Tuning a nanobody against a bacterial kinase

The nanobody covered a largely nonpolar surface of a bacterial kinase, where loops rich in phenylalanine, proline and glycine exposed their backbone beside strands and a helix bearing acidic side chains. All structures and binding outcomes described here were computed, and none was measured.

The target sequence, possibly a single domain of the kinase: MADTAAPRFVPVADHALLVEFGTVIDDAVTDRVHALDRTLAAAPFAGLRETVPAFVNLLIDFDPLATDHATVEAAVRDRLARPAIAARPAATHVVEVCYDAELAPDLGAVAEQTGLTTDGVIAAHLSGRYRVGMFGFAPGYAYMSGTPAEIRLPRKTAPVRGVPAGQVIIAGAQCIVTTLEMPAGWWRIGRSPTRILRDDPDRPFLFDAGDIVTMRRIDRAAYDRAMAAHHG

The starting nanobody: QVQLQESGGGLVQAGGSLRLSCAASGSTFGLSSRGWYRQAPGKQRELVAVIFGGNTSYADSVKGRFTISRDNAKNTVYLQMDSLRPEDTAVYYCNAWRYGYSPRSYWGQGTQVTVSS

Predicted complex (target, then binder):
Amino acid sequence: MADTAAPRFVPVADHALLVEFGTVIDDAVTDRVHALDRTLAAAPFAGLRETVPAFVNLLIDFDPLATDHATVEAAVRDRLARPAIAARPAATHVVEVCYDAELAPDLGAVAEQTGLTTDGVIAAHLSGRYRVGMFGFAPGYAYMSGTPAEIRLPRKTAPVRGVPAGQVIIAGAQCIVTTLEMPAGWWRIGRSPTRILRDDPDRPFLFDAGDIVTMRRIDRAAYDRAMAAHHG
Amino acid sequence: QVQLQESGGGLVQAGGSLRLSCAASGSTFGLSSRGWYRQAPGKQRELVAVIFGGNTSYADSVKGRFTISRDNAKNTVYLQMDSLRPEDTAVYYCNAWRYGYSPRSYWGQGTQVTVSS
């Protein structure tokens, strides 16, 4: 489907409307989702309760006692016809990473399979300019793009269990810093003490979609000191 | 809007047990994780337990003593708290997370748990 095609409107139950901009994940399609989301935030219609953006669609939750699917669809078409509201400027974050071997179980394997030294893998990873794309099922679990080409490998054939929080993992063009202990099938190349899950209920996550992340290497002493401070 | 309501808090002696419940209502589709946080007097709110997909995760301080579970039919999560200690005294907040490009976090009002020595 062409990126500029009119969206498809799909009623969901009596209280939601799905606005579908595409069927294949694509940055231009995702930009359209976010543009509609911003416009609805700035110019809500009567009965709007919440919007839930995804890769290629926006789910609109509404009060079925105040409005209906047809009225909501008309309101959405009106907002789509307005000039797009500019995205707010992306924030930039520095994520500290320790690459010591006991914190980076797959670093050697990545070096071997890419034909680099371990220092070469680290240098490549540090050179990346990562963009936060989507958040997964775990809180704050941000899929970032921008992993340098020389360290891109397909994900592992089987996941490893018990991957701790703060693990820096890569696969393909993507990088994640994990937020909770979970299984993962990506290459574990470092650990970060950076707190992605925050204690602030108004801002519970460090990252927003579209933010830019760069990596800074820290030594083991700095890593241990930062981790000890999390419990203070 | 998602509304979360905690219940089950109270006063209990050290070594005792409590079970907290958190019922979700409102627009609950797309909630990918449910969790419990706690805030002790003078301290920051901290993650206690979270359930997401088929996975659970616990703070080190509660592993082996606390169990999170969920009943999808009732839109309710539970925190079974066993072998309670005075340092578990806090207001416990339930939390829900909706994944995506603009993720949402929802909070309950909190329920007090007090563990006497």

Residues are numbered sequentially along each chain, with no antibody scheme. Each step made substitutions in the nanobody and was compared with the working design, the best one up to that point.

Step 1 made Tyr99Asn in CDR3, the third binding loop, where tyrosine had rested against target Met134, Gly136 and Phe137. The substitution was predicted to stabilize the complex greatly and entered the working design. Asparagine touched target Phe135 and Gly136 and hydrogen bonded to the backbone of Ala138, while binder Ser32 lost its hold on target Phe137. A short amide probably suited this exposed backbone better than a bulky ring.

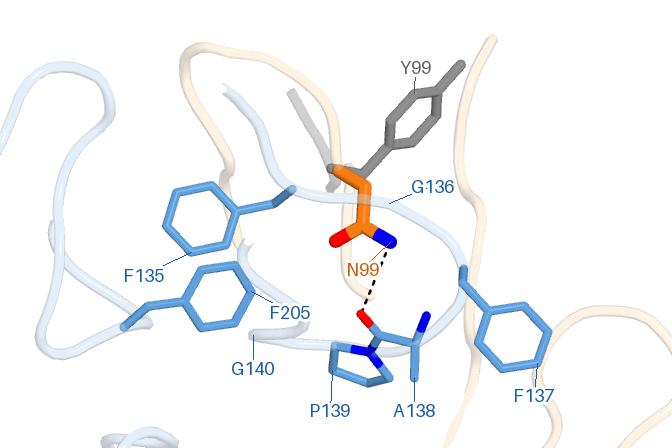
Tyr99Asn beside target Phe135, Gly136 and Ala138, with the old side chain gray, the new one orange and target residues blue. Throughout, dashed lines are the polar contacts of just the one model drawn; a bond that most other predictions lack is treated as absent in the text.

Step 2 tried Trp97Tyr in CDR3, replacing a ring that lay against target Pro139 and Phe205. The variant scored about level with the working design, so tryptophan stayed. Tyrosine kept both contacts and reached target Pro204, while a few contacts elsewhere disappeared. Either aromatic ring seemed able to fill the site.

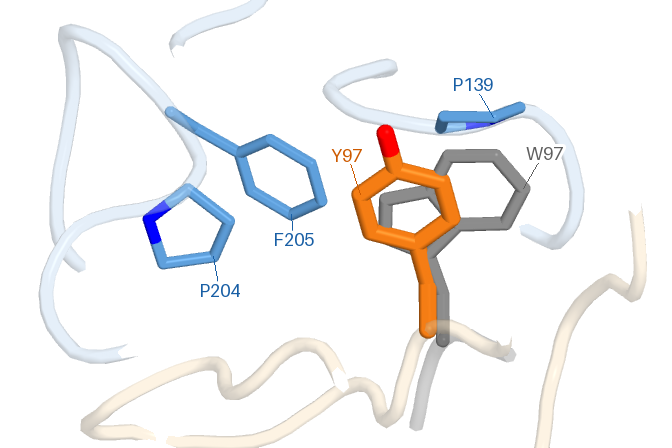
Trp97Tyr near target Pro139, Pro204 and Phe205, with the old binder laid onto the new pose.

Step 3 introduced Phe52Glu in CDR2, where phenylalanine had nestled among target Phe137, Ala138, Leu180 and Met182. It scored far below the working design and was dropped. The variant could not be placed reliably on the target. A likely cause was the cost of burying a charge in a nonpolar patch.

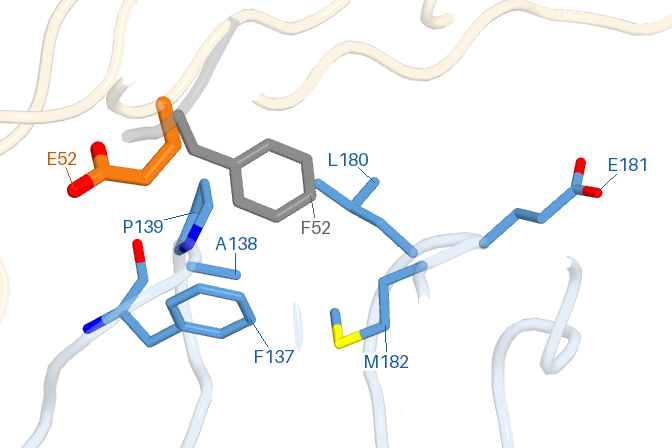
Phe52Glu laid onto the earlier pose, near target Phe137, Leu180 and Met182.

Step 4 combined Thr56Glu + Asn99Tyr + Ser102Tyr. In CDR2, Thr56 had grazed target Glu181. In CDR3, Asn99 had held target Phe135, Gly136 and Ala138, and Ser102 had touched target Pro53. The set was predicted to destabilize the complex greatly and was discarded. Positions 56 and 102 kept their partners, but Tyr99 lacked the backbone hydrogen bond. Reversing step 1 plausibly explained much of the loss, although the other substitutions may have contributed.

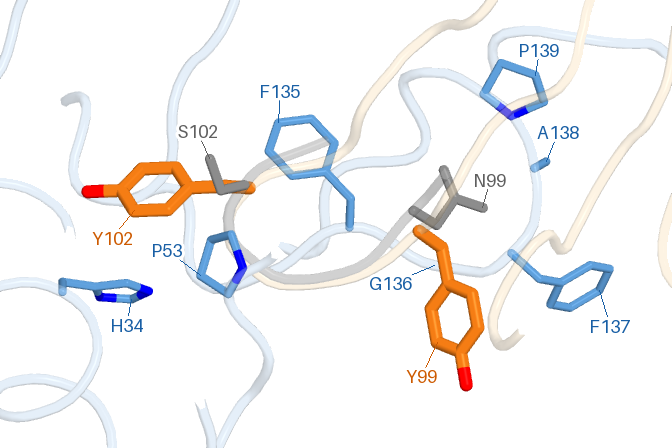
Asn99Tyr + Ser102Tyr with target Pro53, Gly136 and Phe137.

Step 5 placed Ser33Arg in CDR1, at a serine touching target Pro139. The result fell far below the working design, and serine remained. Arginine formed a salt bridge with target Glu50, but the binder shifted and CDR2 lost contacts with target Leu180 and Ala138. The new charge pair apparently could not repay the disturbance caused by a long side chain.

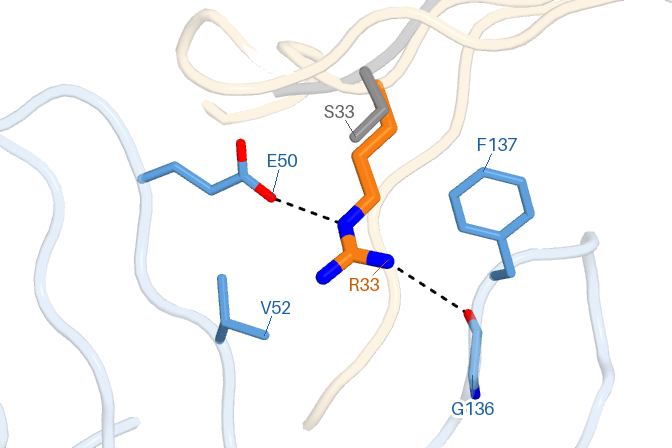
Ser33Arg near target Glu50, Val52 and Phe137, with the old binder laid onto the new pose.

Step 6 tested Tyr106Leu in CDR3, where tyrosine had hydrogen bonded to target Glu50. A large destabilization was predicted, and the substitution was rejected. Leucine found no lasting partner, the pose moved, and binder Arg98 and Asn99 lost contacts. The tyrosine's hydrogen bond, which a leucine side chain cannot make, probably helped position the loop.

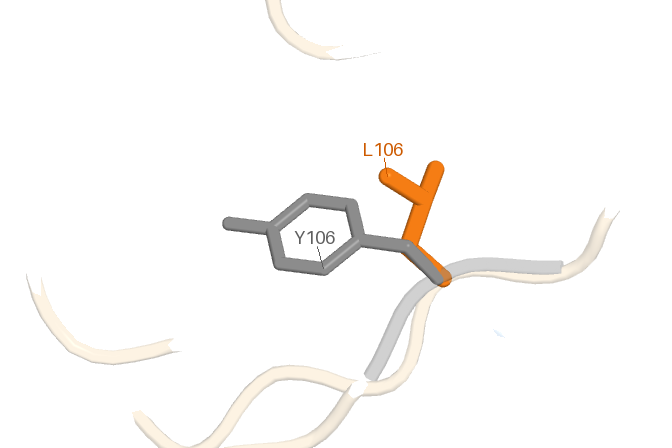
Tyr106Leu with the old binder laid onto the new pose and no target residue near enough to draw.

Step 7 made Ser105Arg in CDR3, at a serine joined backbone to backbone with target Pro201. It scored below the working design and was set aside. Arginine kept that hydrogen bond, added one to the backbone of target Arg198, and lay against Pro201 and Pro204. However, the binder shifted, and its Ser33 and Val50 left target Pro139. Losses elsewhere seemed to outweigh the local gains.

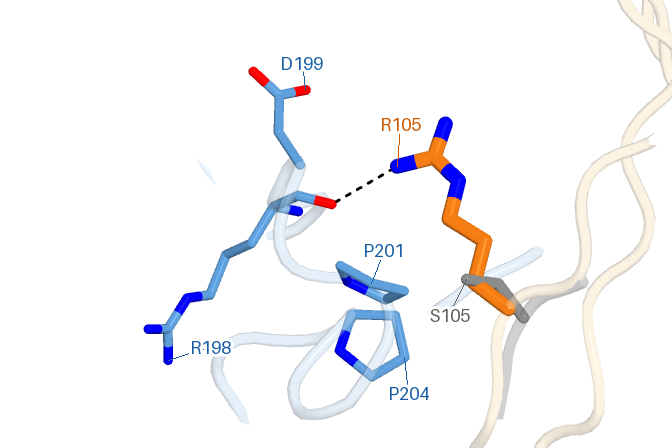
Ser105Arg near target Arg198, Pro201 and Pro204, with the old binder laid onto the new pose.

Step 8 tried Asn99Ser, replacing the CDR3 residue that touched target Phe135 and Gly136 and bonded to Ala138. This was predicted to destabilize the complex, so asparagine stayed. Serine touched target Gly136 and Phe137 without the hydrogen bond. Since both a larger and a smaller residue fared worse, asparagine's advantage probably came from the reach of its amide.

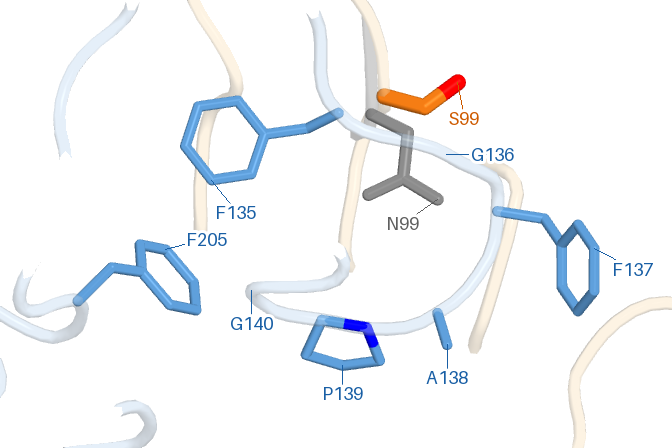
Asn99Ser beside target Phe135, Gly136, Phe137 and Ala138.

Step 9 introduced Val50Gly in CDR2, where valine had leaned on target Pro139 and Leu180. The variant scored below the working design and was not kept. Glycine made no stable contact, suggesting that this small piece of nonpolar packing mattered.

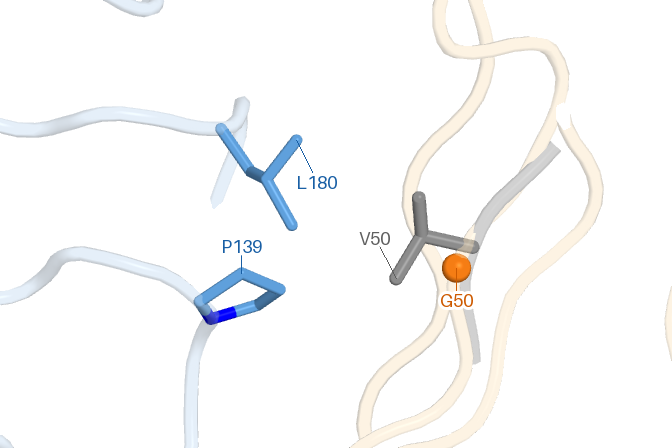
Val50Gly with target Pro139 and Leu180.

Step 10 tested Leu31Ile in CDR1, at a leucine with no persistent target contact. It scored above the working design and was carried forward. Isoleucine also stayed clear of the target, but binder Gln1 reached target Glu50, and binder Ser57 and Arg98 bonded to the backbones of target Glu181 and Thr51, respectively. The residue's own contacts did not explain the gain, which may have been indirect.

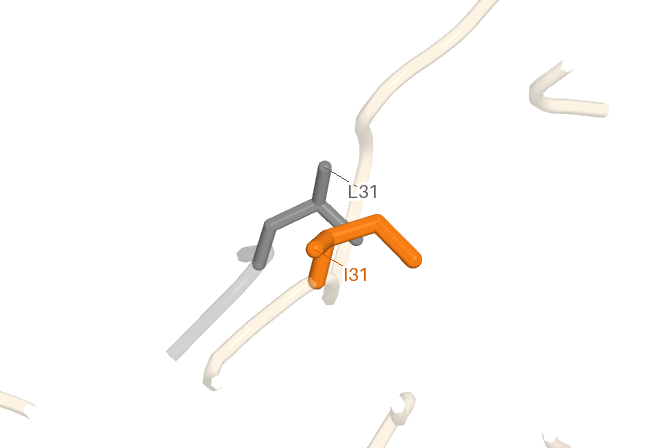
Leu31Ile, with no target residue near enough to draw.

Step 11 repeated Trp97Tyr, now alongside Ile31, with tryptophan still resting on target Pro139 and Phe205. Predicted stability was essentially unchanged, and tryptophan was retained. Tyrosine added hydrogen bonds to the backbones of target Gly136 and Ala138, but binder Ser33, Asn99 and Ser105 lost contacts, perhaps cancelling the benefit.

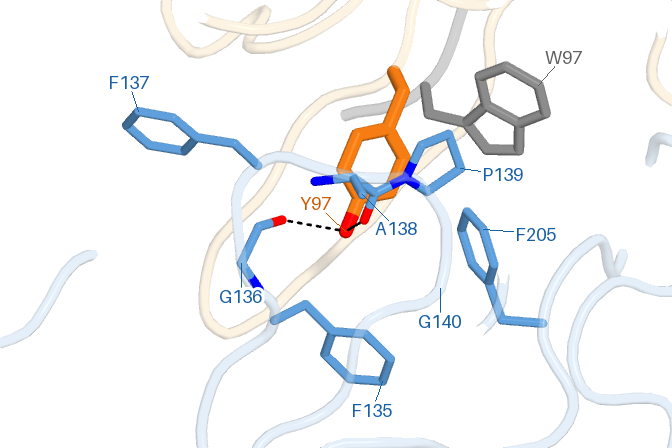
Trp97Tyr among target Gly136, Ala138, Pro139 and Phe205.

Step 12 spanned the three binding loops with Gly30Arg + Phe52Gln + Pro103Thr. Gly30 had lacked a regular partner, Phe52 had filled the patch around target Leu180 and Met182, and Pro103 had met target Phe135 and Phe205. The combination scored far below the working design and was abandoned. No dependable pose emerged. Another polar replacement for Phe52 was a reasonable suspect, though its effect was not isolated.

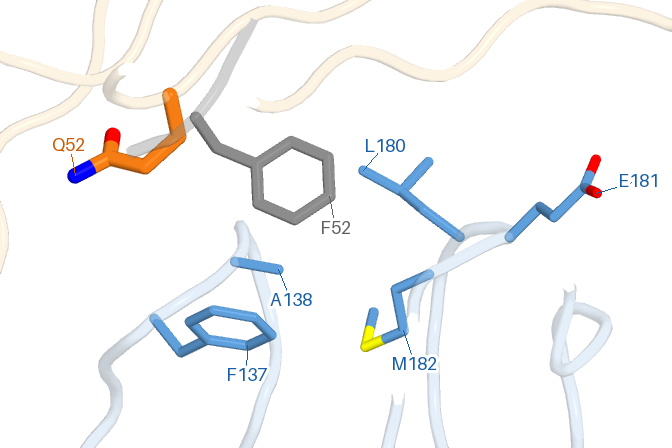
Phe52Gln laid onto the earlier pose, near target Phe137, Leu180 and Met182.

Step 13 combined Trp97Tyr + Ser102Arg + Ser105Phe in CDR3. The tryptophan had touched target Pro139 and Phe205, and the serines had met target Pro53 and Pro201, respectively. Together the substitutions were predicted to stabilize the complex, and all were adopted. Tyr97 again bonded to the target backbone. Arg102 formed a salt bridge with target Asp37 and hydrogen bonded to Thr51, while Phe105 settled among target Pro139, Leu197, Pro204 and Phe205. Because Trp97Tyr alone had been neutral, the gain probably required one or both of its companions.

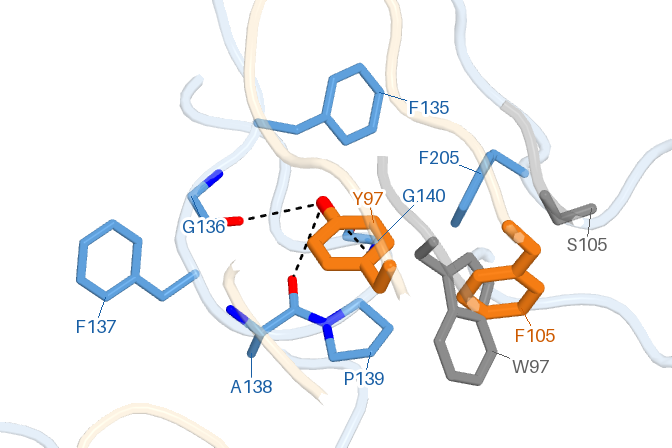
Trp97Tyr + Ser105Phe with target Gly136, Ala138, Pro139 and Phe205.

Step 14 made Ser57Glu + Tyr97Phe + Phe105Asn. In CDR2, Ser57 had touched target Leu180 and bonded to the Glu181 backbone. In CDR3, Tyr97 had bonded to target Gly136 and Ala138, and Phe105 had occupied the patch around target Phe205. The variant scored far below the working design and was rejected. Glu57 sat near the like charge of target Glu181, Phe97 lacked the hydrogen bonds, and Asn105 touched only target Pro204. Repulsion, a missing hydroxyl and reduced packing could each have contributed.

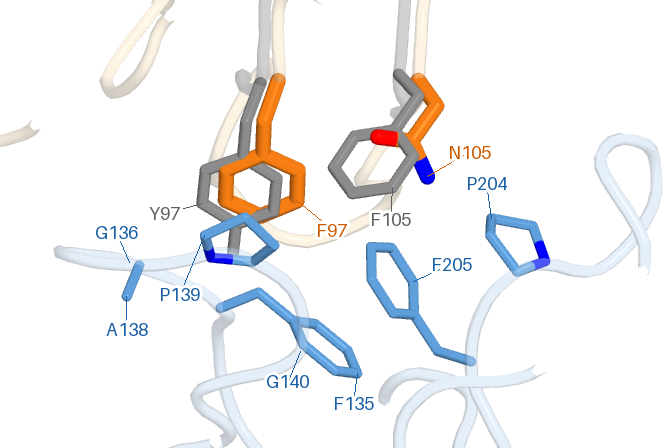
Tyr97Phe + Phe105Asn with target Gly136, Ala138, Pro204 and Phe205.

The best design overall came from step 13 and carried Leu31Ile + Trp97Tyr + Tyr99Asn + Ser102Arg + Ser105Phe. It scored far above the start, with a confidently predicted interface.

Its sequence: QVQLQESGGGLVQAGGSLRLSCAASGSTFGISSRGWYRQAPGKQRELVAVIFGGNTSYADSVKGRFTISRDNAKNTVYLQMDSLRPEDTAVYYCNAYRNGYRPRFYWGQGTQVTVSS

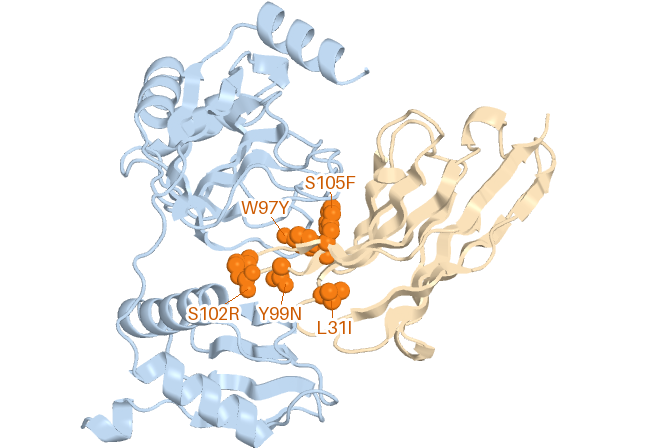
The whole final complex, with the target pale blue, the binder pale orange and side chains that differ from the start as orange spheres.

The predictions favored nonpolar side chains against the target's nonpolar loops: binder Val50 and Phe52 near target Leu180, and binder Pro103 and Phe105 near target Phe205. Binder Tyr101, never varied, made broad contact around target His34 and Pro53. Position 97 accepted tryptophan or tyrosine, and position 31 favored isoleucine over leucine. Position 99 favored asparagine, although its bond to target Ala138 was absent from the final model, where Tyr97 engaged that backbone.

On the acidic side, the favored design paired binder Arg98, Arg104 and Tyr106 with target Glu50, and binder Arg102 with target Asp37. Support for Arg102 and Phe105 came only from combined substitutions. The predictions argued against polar residues at 52, glycine at 50, leucine at 106 and, less certainly, an acid beside target Glu181. They also disfavored arginine at 33 or 105, where new contacts came with a shifted pose and the loss of established ones.